# Shaping a nanobody against a phage XkdN-like protein

The target is a phage XkdN-like protein from Peptoniphilus: MEKNLNYFMPEVAKGKRENFEIVVSDRFVDEDGNPVAWTFRLLSAKEIDDLKNAAIVKKNKSLLKVDTKKLIVDTISETIIYPNLKSEELQNAYGAMNISELLDKMLEGREYERFTDKLMKAQGFMDDPDVIIGDAKN

The starting binder is a nanobody of 117 residues: EVQLVESGGGLVQPGRSLTLSCAASGFTFGRHLMGWYRQAPGKQRELVAAITSNLTIYADSVKGRFTISRDNAKNSIYLQMNSLRPEDTALYYCAAIDFVPNSRIYWGQGTQVTVSS

A model of the two together, with the target as the first chain:
């Protein structure tokens, strides 16, 4: 009751981030030769929890594991806005039957590793040391 | 570095209760799947219970008798063990699993629980 809530009101607060972009590969260029970035939506805390829970696997009845391949693929599937990796046209062009196979055919291994690392950091599954207050540009 | 330190083990009579504690350090506590495992002599290590921010998992053999809980302020998990049986005799380990691409299991040193008359 002593402190007002004005700083936290939606009309005063800075807008939340909704989407972000990653240049996944320089091989996909627009008509001007510029790399076309991929667009992803930002997950809520609840969505992150749900994805984590879905990735927990019992290896037989004795041991839990995290299926990290499933976690990554599900995160891509839930968040990709552009390009539409679920497009039948795009999947057929690469001879793929699902998003995981499509990505294997569209990307080099190093591109996939770099991209998924950036995605998981941006979504908050991992720490991103490059996102520290006061970072200098290099 | 990740450290997990178990405590609370001991010798107890059948039907009695015991509480295990695990203090965690060296990582962001809320990001991990935390759990208790046990290993009896001559047997493989097996899951007892696991907990995330919003999910608990129990082995069938302990459901209704054991309760896992967490205290984020103390970076700790607990295992309340009620109605103990001789079959619960084992070395109990705290474990942590992260949700990163090269996920691995981190183990404590274990605390012995012995249920005997």
């Amino acid at each position: 009751m002593e402190k007002n809530l004005n700083y936290f009101m939606p009309e005063v607060a800075k807008g939340k981030r909704e989407n972000f972009e990653i240049v996944v590969s320089d091989r996909f260029v627009d008509e001007d030769g510029n790399p076309v970035a991929w667009t992803f939506r930002l997950l809520s805390a609840k969505e992150i929890d749900d994805l984590k829970n879905a990735a927990i696997v019992k290896k037989n009845k004795s041991l839990l594991k995290v299926d990290t391949k499933k976690l990554i693929v599900d995160t891509i599937s839930e968040t990709i806005i552009y390009p539409n990796l679920k497009s039948e046209e795009l999947q057929n062009a690469y001879g793929a039957m699902n998003i995981s196979e499509l990505l294997d055919k569209m990307l080099e291994g190093r591109e996939y590793e770099r991209f998924t690392d950036k995605l998981m950091k941006a979504q908050g599954f991992m720490d991103d040391p490059d996102v520290i207050i006061g970072d200098a540009k290099n | 570095e990740v450290q997990l330190v178990e405590s609370g083990g001991g010798l107890v009579q059948p039907g009695r209760s015991l509480t295990l504690s695990c203090a965690a350090s060296g990582f962001t506590f809320g990001r991990h799947l935390m759990g208790w495992y046990r290993q009896a002599p001559g047997k493989q290590r097996e899951l007892v219970a696991a907990i995330t921010s919003n999910l608990t998992i129990y082995a069938d053999s302990v459901k209704g008798r054991f309760t896992i809980s967490r205290d984020n302020a103390k970076n700790s998990i607990y295992l309340q063990m009620n109605s103990l049986r001789p079959e619960d005799t084992a070395l109990y380990y705290c474990a942590a699993i992260d949700f990163v691409p090269n996920s691995r299991i981190y183990w404590g040193q274990g605390t012995q629980v012995t249920v005997s008359s």

The site combines target helices bearing Asp49, Lys52, Asn53, Leu71 and Ile72, strands bearing Ile56, Leu63, Leu64 and Val66, and a loop around Met126 and Asp127. The nanobody lays its framework against the strands and reaches the rest with its three binding loops, CDR1, CDR2 and CDR3. Residues are numbered sequentially along each chain, without an antibody numbering scheme.

Every structure and binding outcome here is computed, and none is measured. Each trial mutates the best design so far, called the reference, and is compared with it.

## CDR3 and the edge of CDR1

Is the p.Val100Phe variant worth synthesizing if the goal is tighter binding? Likely yes: it is predicted to bind better, and it becomes the reference. Valine at this CDR3 position contacts only target Met126, whereas phenylalanine also reaches Ile72 and Met120. The larger ring probably fills this hydrophobic patch more completely.

Other contacts adjust too. Binder Arg31 trades its salt bridge with target Asp127 for a hydrogen bond to the Gly124 backbone. Binder Phe99 and Ser103 gain hydrogen bonds to target Thr68 and Val66, respectively, while binder Pro101 and Ile105 lose contact with target Ile72 and Leu63.

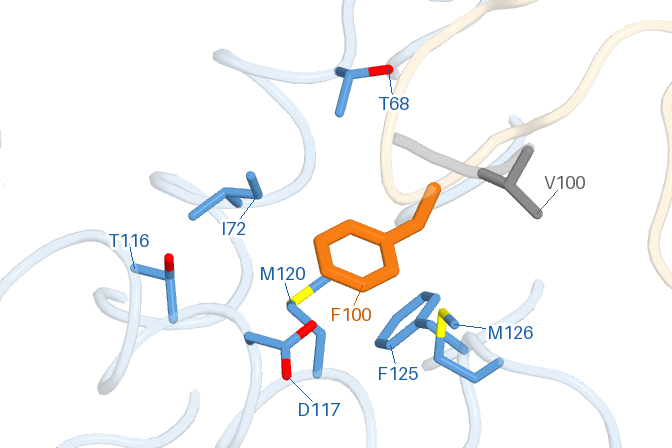
The p.Val100Phe mutation, with the old side chain in gray, the new one in orange and target residues including Ile72, Met120 and Met126 in blue. Each close-up shows one of several predicted models, with close polar atoms joined by dashes; the discussion ignores those that don't recur across predictions.

Does p.Thr28Ser cost us anything in binding? No, predicted binding holds, and the reference stays. In CDR1, Thr28 only grazes target Asp127, Asp128 and Val131, and serine still brushes Asp127. A methyl group so far out on the rim seems to contribute little.

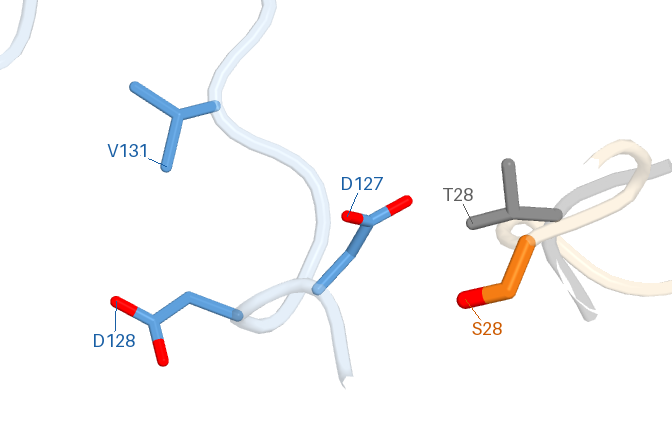
The p.Thr28Ser mutation beside target Asp127, Asp128 and Val131.

## The target helix around Asp49, Lys52 and Asn53

Which direction does binding move with p.Ser53Gly and p.Phe99Ile together? Sharply downward in the prediction, so neither is kept. In the reference, binder Ser53 hydrogen-bonds to target Asp49, and binder Phe99 nestles among target Lys52, Ile56, Val66 and Leu71. The variant cannot be placed reliably on the target, leaving its contacts unknown. Losing the hydroxyl, the ring or both could be responsible.

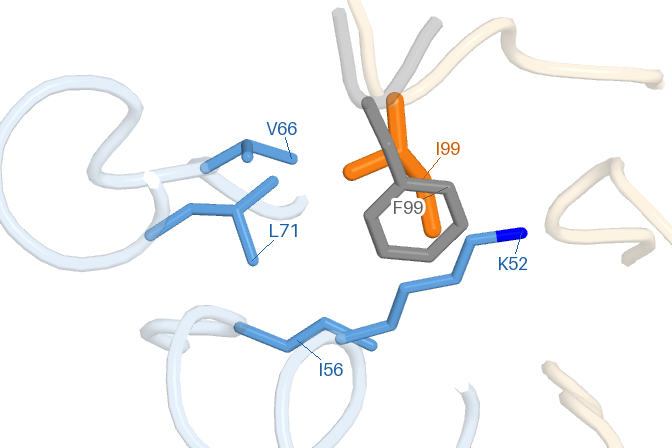
The p.Phe99Ile mutation with target Lys52, Ile56, Val66 and Leu71.

Would one anticipate the p.Leu55Ile variant to bind less well than the reference? No, comparable binding is predicted, and Leu55 stays. Both isomers rest against target Asn53 from CDR2, which suggests that this contact is indifferent to where the side chain branches.

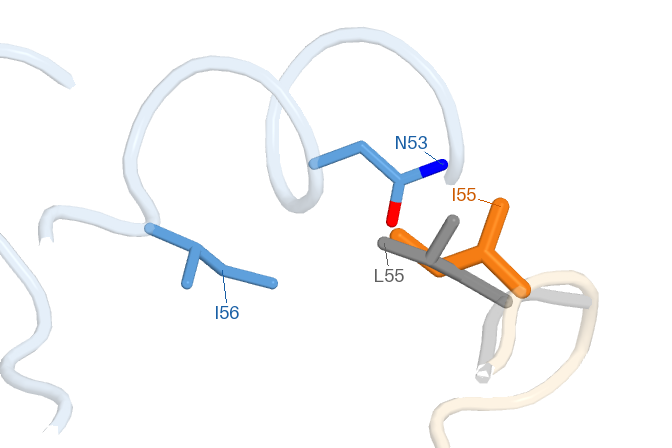
The p.Leu55Ile mutation near target Asn53 and Ile56.

Is a variant with p.Gly26Met and p.Phe99Arg worth making for tighter binding? No, it is predicted to bind far worse, and both mutations are dropped. Binder Gly26 only skims target Ile133, whereas binder Phe99 occupies a largely hydrophobic hollow. Arginine would bring a positive charge into that hollow, next to target Lys52. That is a plausible cause, but the variant has no dependable modelled structure on the target, and the methionine may share the blame.

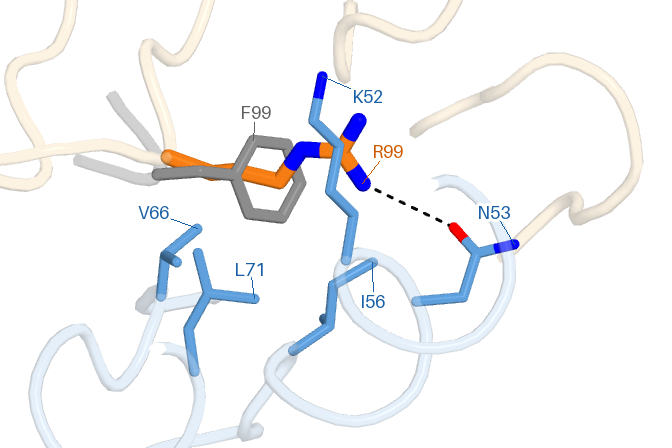
The p.Phe99Arg mutation with target Lys52, Asn53, Ile56, Val66 and Leu71.

Does p.Asn54Thr cost any binding? No cost is predicted, nor any gain, so the reference stands. Like asparagine, threonine at this CDR2 position leans on target Asp49 and hydrogen-bonds to target Asn53. One small polar side chain apparently does the work of the other.

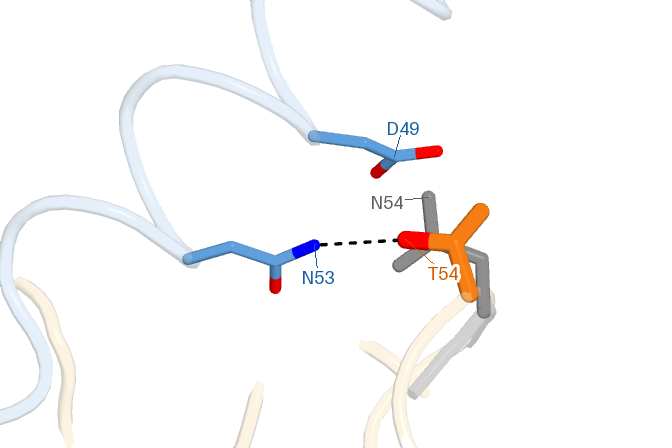
The p.Asn54Thr mutation beside target Asp49 and Asn53.

## CDR3 between the target's loop and strands

Which way does binding move with p.Asp98Thr? Upward, by prediction, and this variant becomes the reference. Binder Asp98 makes only glancing contact with target Val66, while threonine settles against target Asp127 and Asp128. Removing a negative charge probably makes this acidic loop easier to approach.

Nearby, binder Val2 and Phe27 now meet target Pro129, and binder His32 hydrogen-bonds to the target's Asp127 backbone. Binder Arg31 gives up its bonds to the backbone of target Gly124 and Met126.

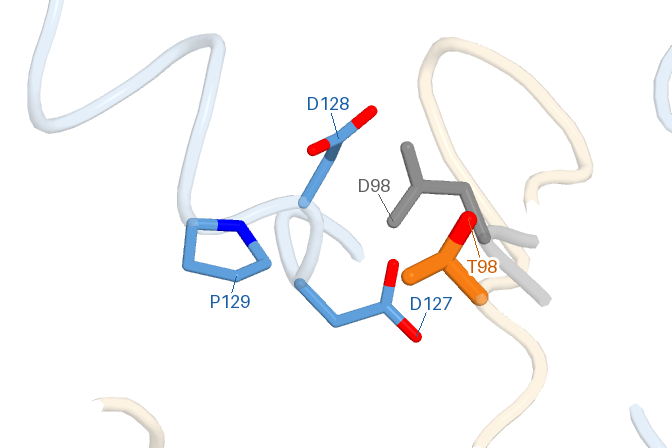
The p.Asp98Thr mutation with target Asp127, Asp128 and Pro129.

Should we anticipate weaker binding from p.Phe99Leu than from the reference? Yes, much weaker binding is predicted, so Phe99 stays. Leucine keeps contact with target Lys52 and Val66 and a backbone hydrogen bond to Asp127, but loses Ile56, Leu71 and the bond to Thr68. Binder Ser103 also stops resting against target Val66. This trial isolates position 99, and it suggests that being hydrophobic is insufficient: the hollow seems to need the breadth of the ring.

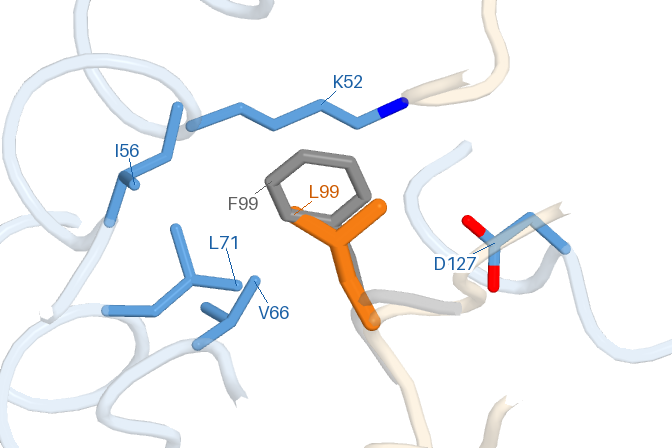
The p.Phe99Leu mutation with target Lys52, Ile56, Val66, Leu71 and Asp127.

## CDR2 and CDR1

Is p.Asn54Thr worth synthesizing now that the reference carries Thr98? Probably not; predicted binding again looks unchanged, and Asn54 remains. The contact with target Asp49 and the hydrogen bond to target Asn53 both persist, so the change in CDR3 does not appear to alter what this position accepts.

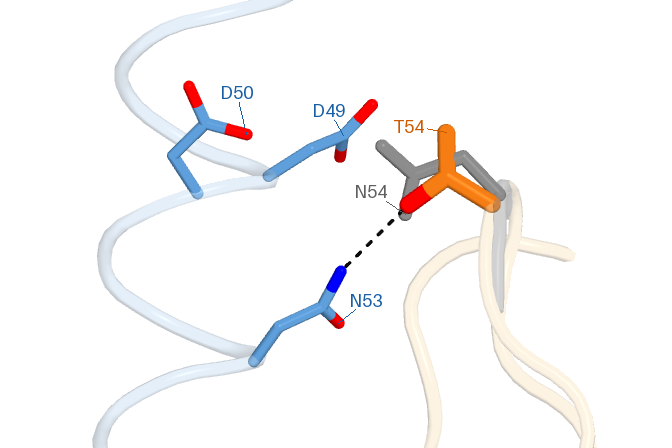
The p.Asn54Thr mutation with target Asp49, Asp50 and Asn53.

Do p.Phe29Ile and p.Ser53Asn together cost us anything? No, they gain predicted binding, and both enter the reference. The binder's new Asn53 keeps the hydrogen bond that serine makes to target Asp49 and also lies closely against that residue. Binder Arg31 regains its bond to the target's Met126 backbone. Position 29 has no lasting target contact with either side chain, though it could influence the shape of CDR1. The added contact at Asp49 is a tempting explanation, but neither mutation is tested alone.

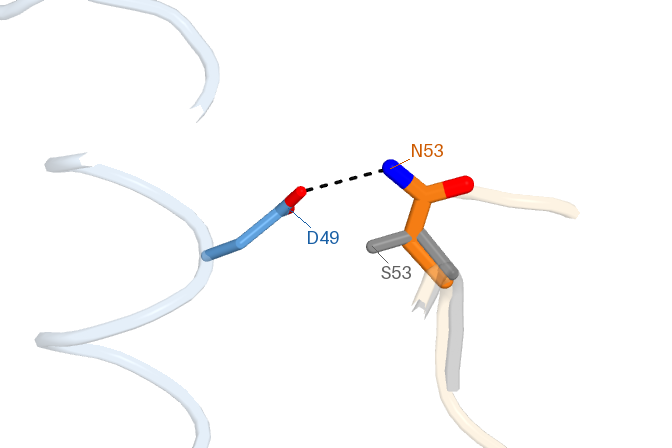
The p.Ser53Asn mutation beside target Asp49.

## Around target Met126 and Asp127

In which direction does p.Arg31Gly move binding? Nowhere; the prediction stays flat, and Arg31 is retained. Arginine bonds to the backbone of target Met126 and, through its own backbone, to target Lys52. Glycine instead makes a backbone hydrogen bond to target Asp127. Binder His32, Thr98 and Phe99 each lose a contact with that aspartate, while binder Ile97 gains one with target Val66. The contacts alone do not explain why so much rearrangement comes out even.

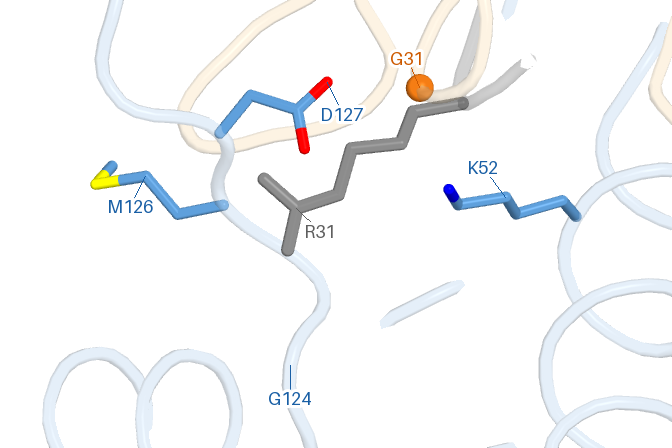
The p.Arg31Gly mutation with target Lys52, Gly124, Met126 and Asp127.

Would one expect p.Arg31Tyr with p.Phe100Pro to bind less well than the reference? Yes, far weaker binding is predicted, and the pair is discarded. Binder Phe100 contacts target Ile72, Met120, Phe125 and Met126, and its backbone pairs with that of target Asp127 and Asp128. Proline touches Thr68, Leu71 and Ile72 instead and makes none of those hydrogen bonds. Binder Tyr31 keeps the backbone bond to target Lys52 and lies against Met126 and Asp127.

The whole binder shifts. Its Val2 and Phe27 leave target Pro129 and its His32 loses target Asp127, while its Thr28 and Pro101 find target Asp127 and Asp117, respectively. Proline lacks both an aromatic ring and a backbone NH, making it the likelier culprit, although the trial cannot separate the two mutations.

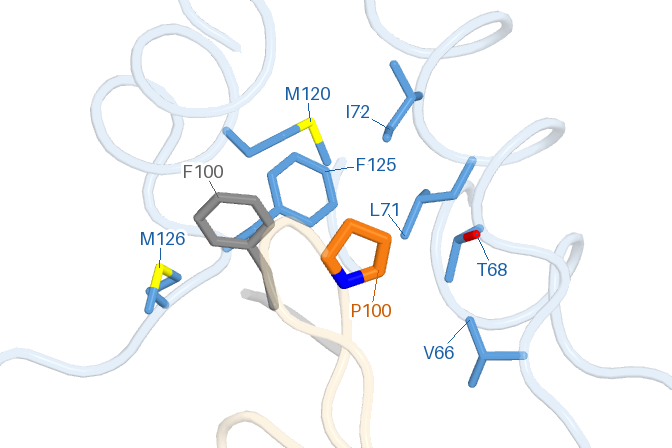
The p.Phe100Pro mutation among target residues including Thr68, Leu71, Ile72, Met120 and Met126.

## The target's helical surfaces

Is the p.Asn54Ser variant worth making for a tighter grip? Probably not; computed binding is about the same, and the reference is unchanged. Serine preserves the hydrogen bond to target Asn53 but loses contact with Asp49, and binder Tyr37 loses its bond to the target's Leu64 backbone. Asparagine, threonine and serine all bond to target Asn53, which may be why they are interchangeable here.

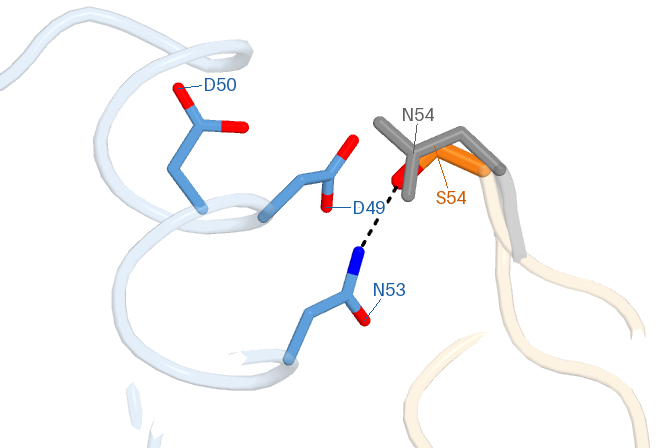
The p.Asn54Ser mutation near target Asp49, Asp50 and Asn53.

Does p.Phe100Trp carry a cost in binding? No, binding is expected to hold, though without a gain Phe100 stays. Tryptophan keeps the hydrophobic contacts and backbone bonds of phenylalanine and adds target Thr68. Meanwhile binder Phe99 loses its bond to Thr68 and its contact with Leu71, and binder Phe27 leaves target Pro129. The bigger ring seems to fit, but its gain may be offset by these losses.

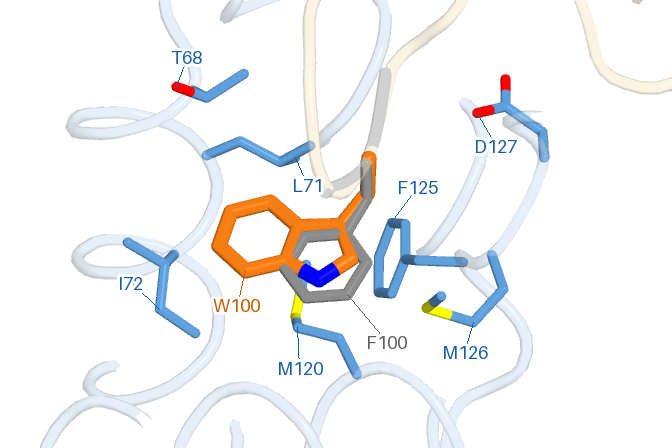
The p.Phe100Trp mutation among target residues including Thr68, Ile72, Met120, Phe125 and Met126.

## The target loop from Asp127 to Pro129

Where does binding go with p.Phe27Trp? It stays level in the prediction, and the reference keeps Phe27. Either ring lies against target Pro129, and the extra bulk of tryptophan finds no new partner. Phenylalanine apparently covers what the proline offers.

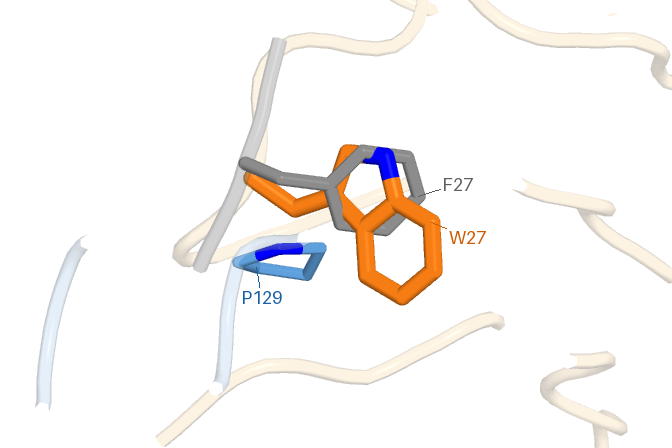
The p.Phe27Trp mutation beside target Pro129.

Would one anticipate the p.Thr98Lys variant to bind less well than the reference? Yes, weaker binding is predicted, so Thr98 stays. Lysine forms a salt bridge with target Asp127, as its charge would suggest, but gives up contact with Asp128. Binder Val2 also leaves target Pro129, and binder Arg31 and His32 lose hydrogen bonds to target Lys52 and Asp127, although binder Ile97 gains target Val66. The long side chain may disturb more than its salt bridge repays. Since threonine outperforms both aspartate and lysine, a compact, neutral residue seems to suit this spot.

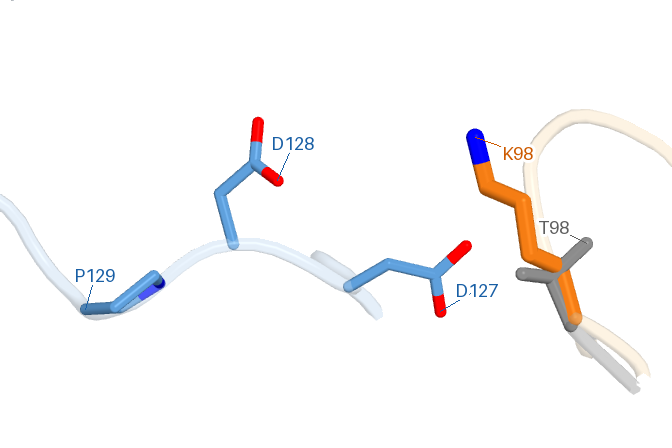
The p.Thr98Lys mutation with target Asp127, Asp128 and Pro129.

## The whole interface

The best design overall carries p.Phe29Ile, p.Ser53Asn, p.Asp98Thr and p.Val100Phe. It is predicted to bind far better than the starting nanobody, and its interface is modelled with confidence.

Its sequence is: EVQLVESGGGLVQPGRSLTLSCAASGFTIGRHLMGWYRQAPGKQRELVAAITNNLTIYADSVKGRFTISRDNAKNSIYLQMNSLRPEDTALYYCAAITFFPNSRIYWGQGTQVTVSS

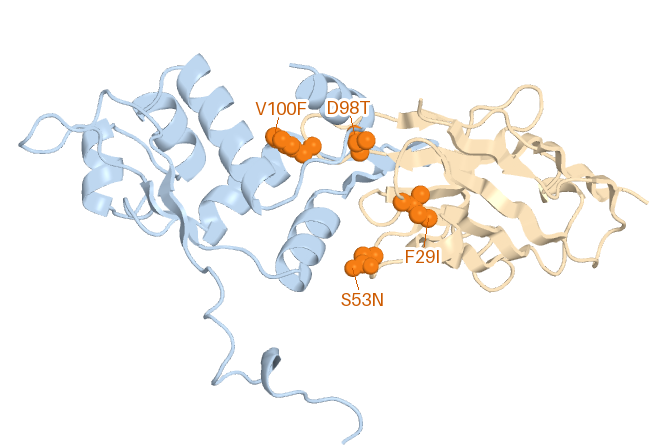
The final complex, with the target in pale blue, the binder in pale orange and the side chains that differ from the start as orange spheres.

What, then, does this target want from a binder? The predictions favor neighboring aromatic residues in CDR3. Phenylalanine at binder position 99 spans target Lys52, Ile56, Val66 and Leu71. Phenylalanine or tryptophan at 100 covers target Ile72, Met120, Phe125 and Met126 while its backbone pairs with the acidic loop. Beside them, a small, uncharged threonine is favored at 98.

In CDR2, the predictions favor polar side chains facing target Asp49 and Asn53: asparagine at binder position 53, tested only together with Ile29, and asparagine, threonine or serine at 54. Binder positions 27, 28, 31 and 55 tolerate the single mutations tried without improving. Framework residues Tyr37 and Leu47 hold the target's strands in the model, but their preferences are untested.

The predictions argue against a charged residue at 98, even one that makes a salt bridge, and against trading the ring at 99 for an aliphatic side chain. Arginine at 99 and proline at 100 also look best avoided, though that evidence comes only from paired mutations.